# Design review: a nanobody against a Bacteroidota HxlR-type protein

The target, an HTH hxlR-type domain-containing protein from Bacteroidota: MKKEFRSGCPISSALDVVGDKWSLLIIRDMLIKHKKTFKEISDSDEKIAPSILSARLKLLESYKLLSKTKIPENKKENIYLLTEKGIRLTPIIVEFSLWGDTNMREFNKIKDIEGLNSDKSYIIQSVEDSYNAMVLNFQ

The starting nanobody (VHH): QVQLAESGGGLVQPGGSLRLSCSASGGTFNKYGAGWYRQAPGKQRELVASILVFGKPTTNYADSVKGRFTISRDNVEKRVYLEMNNLKPEDTAVYYCNAPNRSGSYWGQGTQVTVSS

Predicted complex (target, then binder):
């Protein structure tokens, strides 16, 4: 496990863990699309390479943002689930989406995001409630 | 205060189909996220299907119902549906809809689905 951080700044410390191009997209797909397996997570529009995904999942697990387990019926595949610490990234993902929606349209053809302009707290709660309900299926 | 109501349950033979409906009274249902849940006797309540609006609508399904069940919503009628096809005896349960709201989530009484040969 890598324990080296660039500084004691909270922003810098967060970026050392999730400030790459992939970690927040992995968490987005777990939270919103309920992806749980390596195969599911690797199937994304951004096309993450398997070696990068493997390294990112290990890093995120080492910082306790997610855990892996096996289902007794399928011991060949790991099931990845976010921890409570990982789920607390939901507001950050929502704010990134809002910021990108507002500020990146002159550079990229951005898909419309239904509902983000209304109530961020309600969107965050809906995402978290849906994910937590899915997790109960594995307990 | 918003109250959720489930309807469309009943007795059906294996291989049959049912359409469940969820509506809200006293307000509008949560358009950002809703789910269908079920609880069989002696078992814990489980998520069956969910729809989440964060950008385009995203649907998720329990593995046991993938390919057979479809969640959808009707923005005009303000309803959420669960289309259940190729029903099996193990689908027998009380089905509930649920959606977060500003004052918390509410559970209705559910609608019974019984699949028997």
């Amino acid at each position: 496990m890598k324990k080296e951080f660039r500084s004691g700044c909270p922003i810098s410390s967060a970026l050392d863990v999730v400030g790459d191009k992939w970690s927040l997209l992995i968490i987005r797909d777990m939270l919103i699309k309920h992806k749980k397996t390596f195969k599911e997570i690797s199937d994304s529009d951004e096309k993450i390479a398997p070696s990068i995904l493997s390294a990112r999942l290990k890093l995120l697990e080492s910082y306790k943002l997610l855990s892996k387990t096996k289902i007794p019926e399928n011991k060949k595949e790991n099931i990845y689930l976010l921890t409570e610490k990982g789920i607390r990234l939901t507001p950050i993902i929502v704010e990134f989406s809002l910021w990108g929606d507002t500020n990146m349209r002159e550079f990229n053809k951005i898909k419309d995001i239904e509902g983000l302009n209304s109530d961020k707290s309600y969107i965050i709660q809906s995402v978290e409630d849906s994910y937590n309900a899915m997790v109960l299926n594995f307990q | 205060q918003v109250q959720l109501a489930e309807s469309g349950g009943g007795l059906v033979q294996p291989g049959g189909s049912l359409r469940l409906s969820c509506s809200a009274s006293g307000g509008t249902f949560n358009k950002y996220g809703a789910g269908w849940y079920r609880q069989a006797p002696g078992k814990q309540r489980e998520l069956v299907a969910s729809i989440l609006v964060f950008g385009k609508p995203t649907t998720n399904y329990a593995d046991s119902v993938k390919g057979r069940f479809t969640i959808s919503r009707d923005n005009v009628e303000k309803r959420v549906y669960l289309e259940m096809n190729n029903l099996k005896p193990e689908d027998t349960a009380v089905y509930y809809c649920n959606a977060p709201n500003r004052s918390g989530s509410y559970w209705g009484q559910g609608t019974q689905v019984t699949v028997s040969s």

Numbering is sequential along each chain, not by an antibody scheme. The site is a largely helical surface of the target, combining hydrophobic residues (Ile32, Val94, Ile123, Val127) with Tyr122, Ser126 and Asp129, and extending to Ala133, Met134 and Asn137. All three CDRs and part of the framework meet it. Every structure and change in binding described here is computed, not measured.

Each step alters the parent, the best design so far, and swaps always name binder residues.

## Step 1: Tyr32→Leu/Phe54→Glu

The Tyr32→Leu/Phe54→Glu variant is predicted to underperform the parent by a wide margin. In the parent, CDR1 Tyr32 lies against target Tyr122 and Ile123, while CDR2 Phe54 contacts target Ile32, Val94, Ser97 and Ile123. The variant has no reliable pose. A carboxylate in such hydrophobic surroundings is probably costly, though either swap could be responsible.

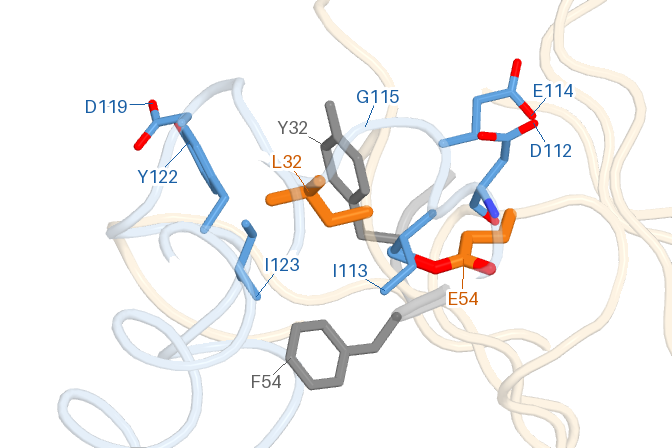
Tyr32→Leu/Phe54→Glu near target Glu114, Tyr122 and Ile123, with old side chains gray, new ones orange and target residues blue. Dashes in these pictures mark polar contacts in a single prediction; the description keeps to bonds found in a majority of the models.

## Step 2: Ser50→Leu/Phe54→Ile/Pro100→Ala

For Ser50→Leu/Phe54→Ile/Pro100→Ala, the computed effect on binding is unfavorable. The parent's CDR2 Ser50 only grazes target His34 and Ser130, and its CDR3 Pro100 rests on target Ser126 and Asp129. The variant cannot be placed with confidence. Isoleucine keeps position 54 hydrophobic but lacks the flat ring, and alanine loosens the backbone at 100; both may matter.

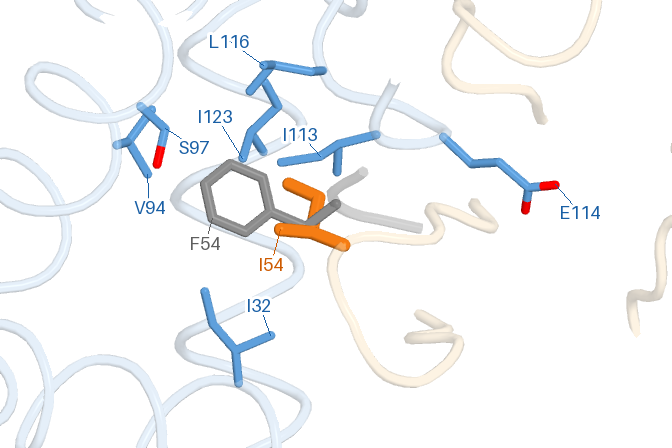
Phe54→Ile beside target Ile32, Val94, Ser97 and Ile123.

## Step 3: Tyr32→Leu/Phe54→Ser/Arg102→Ser

The Tyr32→Leu/Phe54→Ser/Arg102→Ser mutant is predicted to be affinity-reducing. Its binding mode is uncertain. CDR3 Arg102 makes only glancing contact with target Tyr122 in the parent, so the likelier cause is the removal of the aromatic rings that flank target Ile123. Serine could replace little of the nonpolar surface of Phe54.

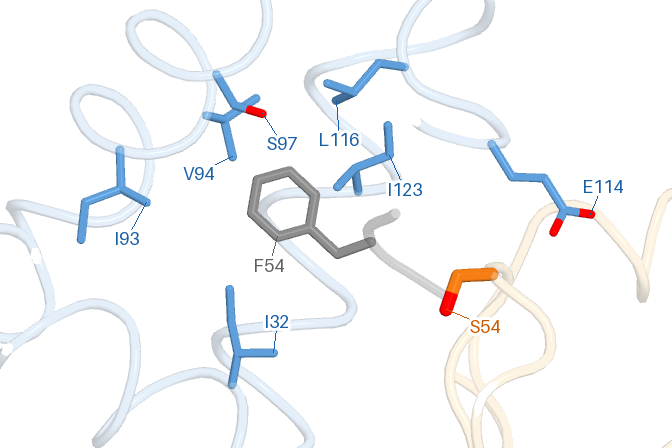
Phe54→Ser, laid onto the parent's pose, near target Ile32, Val94 and Ile123.

## Step 4: Gly33→Asn/Val53→Pro

The Gly33→Asn/Val53→Pro variant looks like a worse binder than the parent in the model. CDR1 Gly33 just brushes target Ser126, and CDR2 Val53 has no lasting contact, yet no dependable pose emerges after the swaps. Lost contacts do not explain this. Asparagine may crowd the target helix, or proline may distort the loop carrying Phe54.

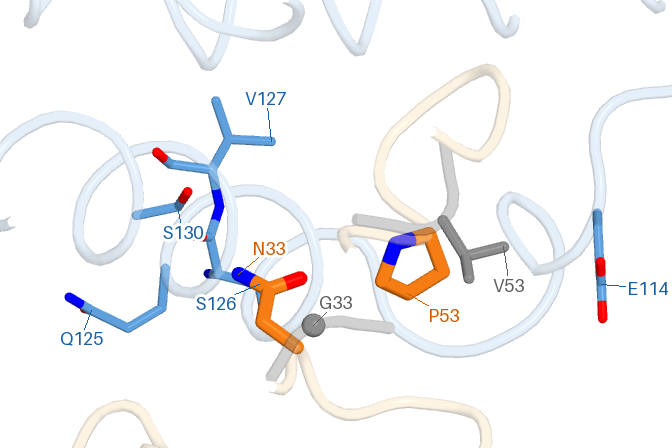
Gly33→Asn/Val53→Pro, laid onto the parent's pose, with target Glu114, Ser126 and Ser130.

## Step 5: Ser50→Gly/Pro100→Arg

With Ser50→Gly/Pro100→Arg, predicted affinity is lowered relative to the parent. Arginine could in principle pair with target Asp129, but the variant has no trustworthy pose to show it. Giving up the compact proline against target Ser126 and Asp129 may be the cost, though glycine at 50 could also loosen the base of CDR2.

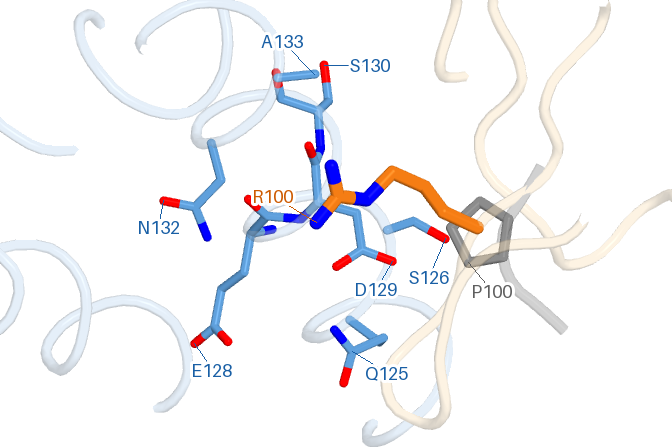
Pro100→Arg, laid onto the parent's pose, near target Ser126, Asp129 and Ser130.

## Step 6: Arg102→Trp

Given Arg102→Trp, modelled binding rises. The arginine skims target Tyr122, whereas the tryptophan makes no consistent contact at all. Meanwhile, binder Asn101 gains a hydrogen bond to target Ser126 and binder Asn30 loses its own. The benefit therefore seems indirect, perhaps a change in how CDR3 sits. This variant becomes the parent.

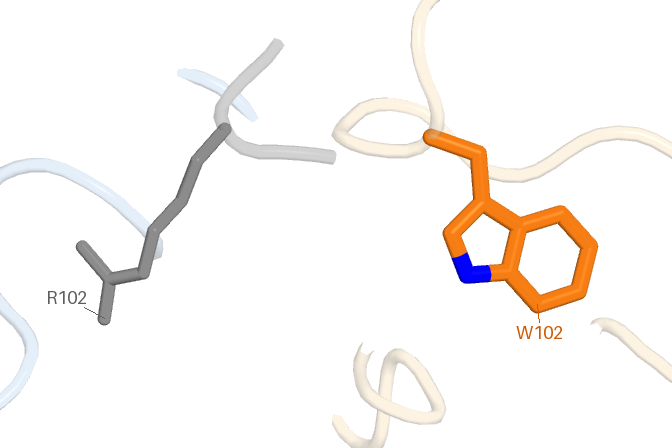
Arg102→Trp, with the old binder laid onto the new pose and no target residue close enough to draw.

## Step 7: Pro100→Asn

The Pro100→Asn variant falls far short of the parent in predicted binding. The proline's fit against target Ser126 and Asp129 gives way to an unresolved pose. This swap stands alone, so position 100 itself matters. Although its target neighbors are polar, a hydrogen-bonding side chain apparently cannot replace the ring's shape or backbone restraint.

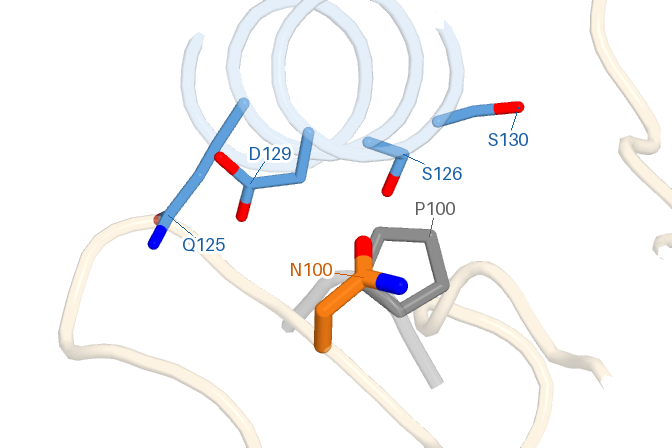
Pro100→Asn, laid onto the parent's pose, beside target Ser126 and Asp129.

## Step 8: Phe29→Trp/Leu52→Phe

For Phe29→Trp/Leu52→Phe, the prediction is strongly unfavorable. The parent's CDR2 Leu52 fits among target Ile32, Ser126 and Val127, while CDR1 Phe29 makes no persistent contact. With both enlarged, no convincing pose is found. Phenylalanine may overfill the space at 52, or tryptophan may disturb CDR1.

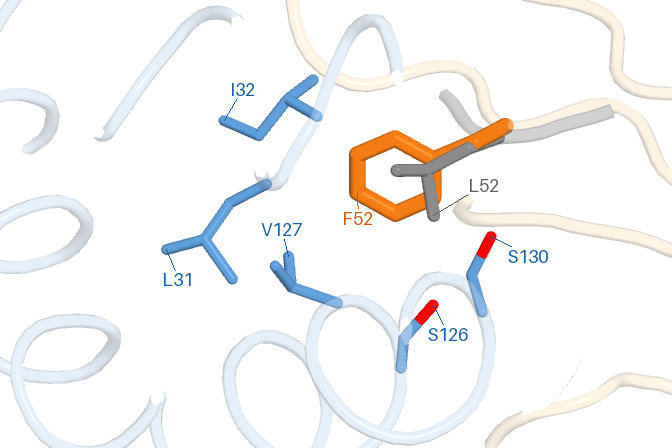
Leu52→Phe near target Ile32, Ser126, Val127 and Ser130.

## Step 9: Pro57→Val

The Pro57→Val mutant is classed as affinity-neutral in the prediction. CDR2 Pro57 has no steady contact, and valine only just reaches target Glu114. That glutamate gains packing with binder Val53, a backbone hydrogen bond with binder Gly55 and a salt bridge with binder Arg73. However, the bond from binder Asn101 to target Ser126 disappears. The gains and loss may cancel, and the parent stays.

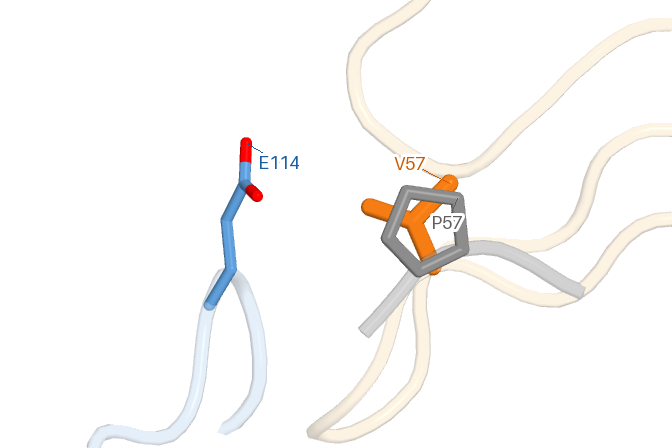
Pro57→Val near target Glu114.

## Step 10: Phe54→His

The Phe54→His variant looks like a much worse binder than the parent in the model. Phenylalanine nestles among target Ile32, Val94, Ser97 and Ile123; with histidine, the complex has no well-defined pose. This isolated swap suggests that aromaticity is not enough. The smaller, polar imidazole is probably harder to bury among these aliphatic side chains.

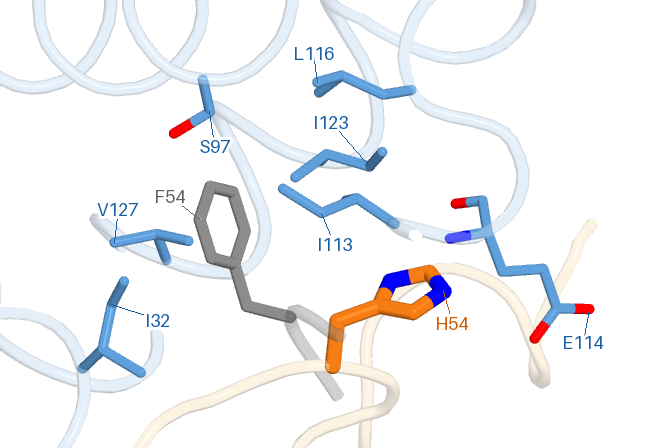
Phe54→His, laid onto the parent's pose, among target Ile32, Ser97, Ile113 and Ile123.

## Step 11: Phe54→Leu/Gly55→Phe

Phe54→Leu/Gly55→Phe lowers the expected affinity relative to the parent. Of the old Phe54 contacts, leucine keeps only target Ile32. Gly55 had grazed target Asp112 and Ile113, and Phe55 now lies against target Ser97, Ile113 and Leu116. Binder Leu52 trades target Ile32 for Ser130, and binder Asn101 loses its bond to target Ser126. Moving the ring along the loop seems to recover only part of its job.

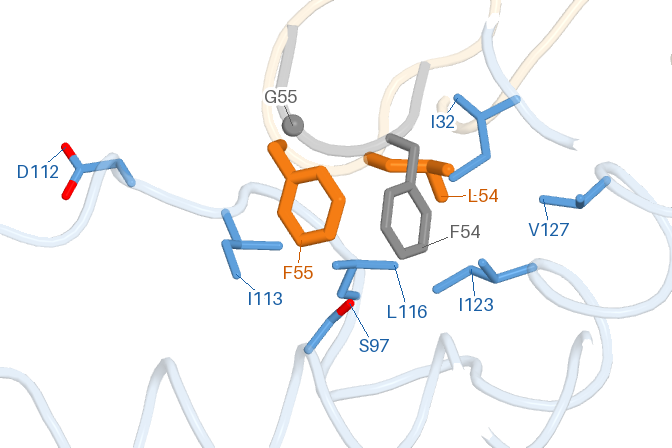
Phe54→Leu/Gly55→Phe with target Ile32, Ser97, Ile113 and Leu116.

## Step 12: Gly55→Arg/Asn101→Leu

Given Gly55→Arg/Asn101→Leu, predicted binding drops sharply. In the parent, CDR3 Asn101 leans on target Tyr122 and hydrogen-bonds to its backbone and to target Ser126. Leucine's side chain cannot form such bonds, and arginine adds bulk and charge near target Ile113. With no credible pose for the variant, either explanation remains open.

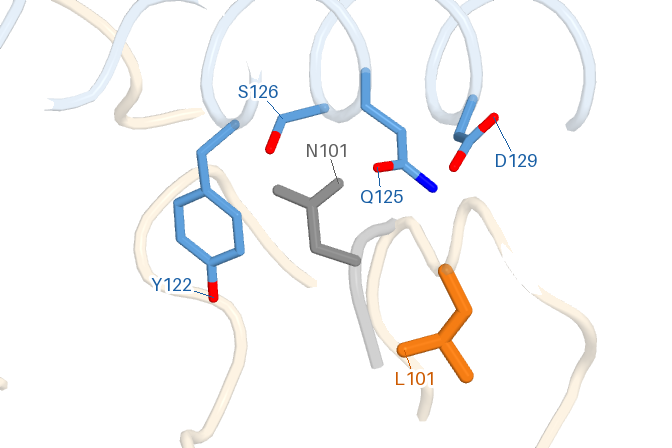
Asn101→Leu, laid onto the parent's pose, near target Tyr122, Gln125 and Ser126.

## Step 13: Gly33→Ala/Lys56→Gly/Asn101→Asp

The Gly33→Ala/Lys56→Gly/Asn101→Asp variant is predicted to outperform the parent. Ala33 lightly touches target Ser126 and Ser130, where glycine now had no steady contact. CDR2 position 56 stays clear of the target throughout. Asp101 retains packing and hydrogen bonding with target Tyr122, though not the bond to target Ser126. A small space filled and a polar contact preserved could explain the gain, but no swap is isolated. All three are carried forward.

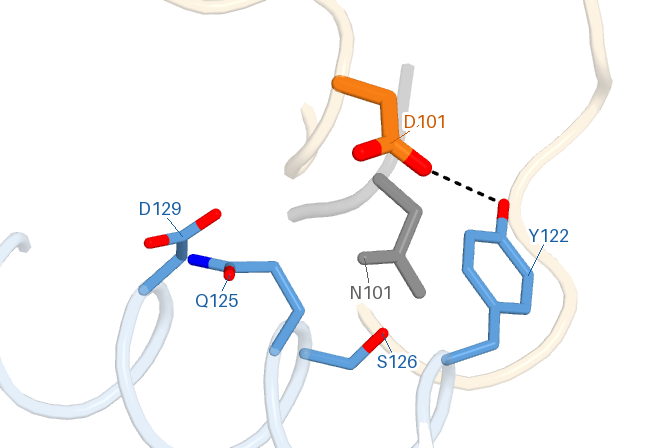
Asn101→Asp beside target Tyr122, Gln125, Ser126 and Asp129.

## Step 14: Asn30→Ile

The computed verdict on Asn30→Ile is unfavorable. CDR1 Asn30 rests against target Tyr122 in the parent, but isoleucine holds no stable contact, and binder Asp101 also loses its packing on that tyrosine. Added hydrophobicity does not help here. The branched side chain probably suits the loop poorly, unsettling the residues around the target ring.

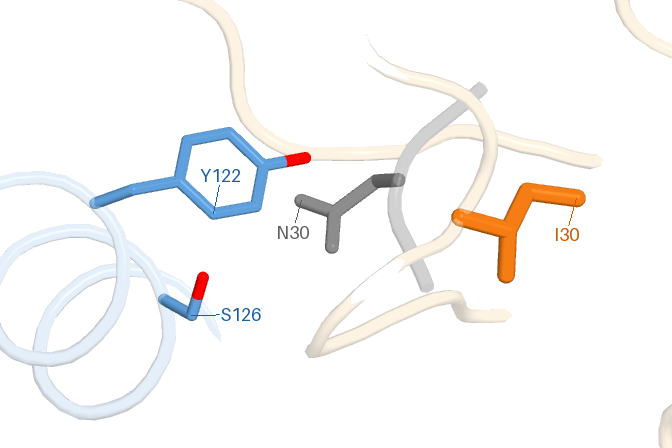
Asn30→Ile near target Tyr122 and Ser126.

## Step 15: Pro100→Ile

The Pro100→Ile mutant is predicted to be strongly affinity-reducing. Proline sits against target Asp129 in this parent, and the isoleucine variant cannot be docked reliably. A nonpolar replacement thus fares as poorly as polar asparagine, pointing to proline's compact shape and restricted backbone as the likely requirement.

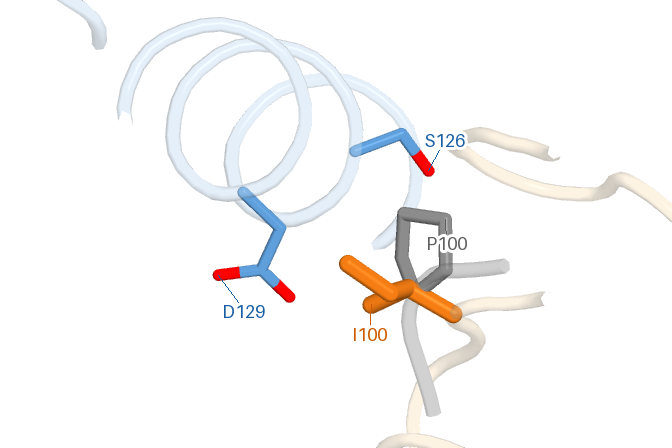
Pro100→Ile, laid onto the parent's pose, beside target Ser126 and Asp129.

## Step 16: Phe29→Lys/Phe54→Trp

In the model, Phe29→Lys/Phe54→Trp looks like a far poorer binder than the parent. Phe54 is by now surrounded by target Ile32, Ile113, Leu116 and Ile123, while Phe29 merely brushes target Tyr122. The variant's placement is uncertain. An indole may be too large for the pocket, but lysine could equally remove hydrophobic support from within CDR1.

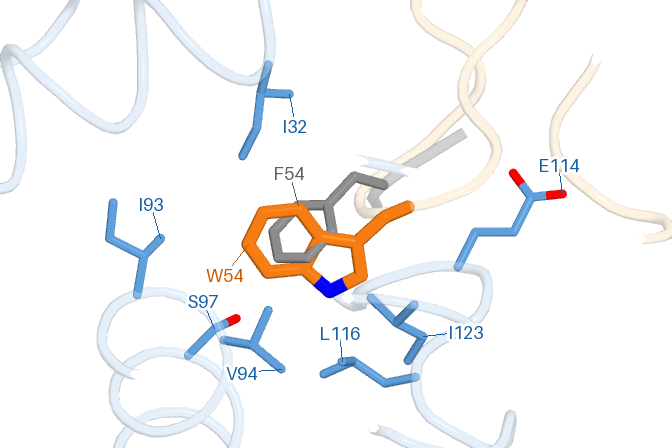
Phe54→Trp among target Ile32, Val94, Leu116 and Ile123.

## Step 17: Leu52→Val/Trp102→Pro

With Leu52→Val/Trp102→Pro, predicted affinity is raised over the parent. Valine reduces leucine's packing on target Ile32, Val127 and Ser130 to light contact, while Pro102 settles onto target Tyr122, which tryptophan did not steadily reach. Binder Ala33 now presses on target Ser126, and binder Asp101 exchanges its packing on target Tyr122 for a backbone hydrogen bond with target Gln125. A salt bridge from binder Lys31 to target Asp119 is lost.

A shorter side chain at 52 and a stiffer CDR3 may let the binder seat more snugly, though their shares cannot be separated. Both swaps are kept.

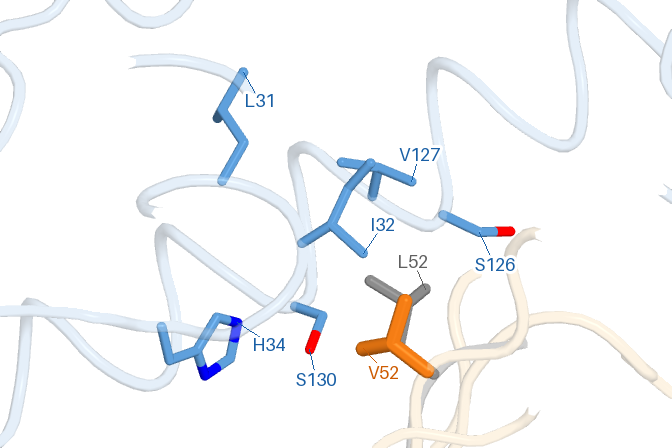
Leu52→Val near target Ile32, His34, Val127 and Ser130.

## Step 18: Ala33→Gly/Val52→Leu/Val53→Arg

Given Ala33→Gly/Val52→Leu/Val53→Arg, modelled binding drops steeply. Gly33 keeps only slight contact with target Ser126, Leu52 packs firmly on target Ile32, Ser126, Val127 and Ser130, and the previously unengaged position 53 forms a salt bridge with target Glu114. The pose shifts, bringing binder Pro100 against target Gln125 and giving binder Asp101 a hydrogen bond to target Tyr122.

In exchange, binder Lys31 loses its own bridge to target Glu114, and framework Leu47 loses its packing on target Met134 and its backbone bond to target Asn137. The local gains seem to cost the wider fit, and the parent stands.

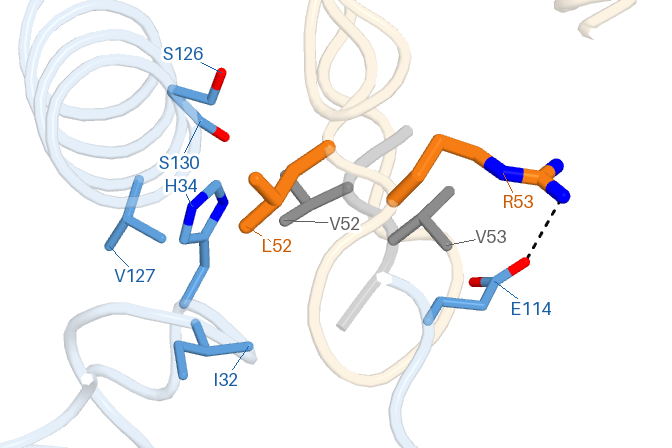
Val52→Leu/Val53→Arg with target Ile32, Glu114, Ser126 and Val127.

## The final design

The best design comes from step 17: QVQLAESGGGLVQPGGSLRLSCSASGGTFNKYAAGWYRQAPGKQRELVASIVVFGGPTTNYADSVKGRFTISRDNVEKRVYLEMNNLKPEDTAVYYCNAPDPSGSYWGQGTQVTVSS

It differs from the start by Gly33→Ala/Leu52→Val/Lys56→Gly/Asn101→Asp/Arg102→Pro. Its predicted binding is far better, although confidence in the modelled interface is only moderate.

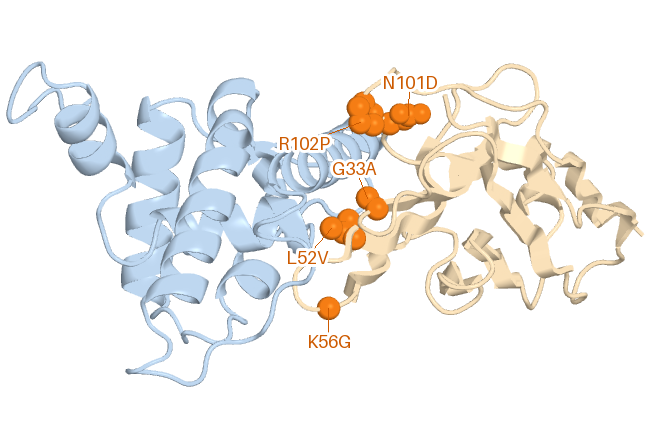
The final complex, with the target pale blue, the binder pale orange and side chains that differ from the start as orange spheres.

## What this target wants

The predictions favor phenylalanine at binder position 54, set among target Ile32, Ser97, Ile113, Leu116 and Ile123, and proline at 100, against target Ser126 and Asp129. Every variant replacing either fares worse, with single swaps supporting both.

Around target Tyr122, they favor binder Asn30, Tyr32 and Pro102, with a small polar residue such as aspartate at 101. Compact Ala33 and Val52 appear to suit the helix face at target Ser126, although both arrive alongside other swaps. The framework is worth preserving too: binder Tyr37 and Leu47 hold the region from target Ala133 to Asn137, while Thr58 and Asn60 meet target Lys33 and His34.

The predictions disfavor polar residues at 54 and isoleucine at 30 and, less certainly, added bulk at 52 or changes to Phe29. New salt bridges to target Glu114 bring no net predicted gain in these variants, so they should not come at the expense of the existing pose.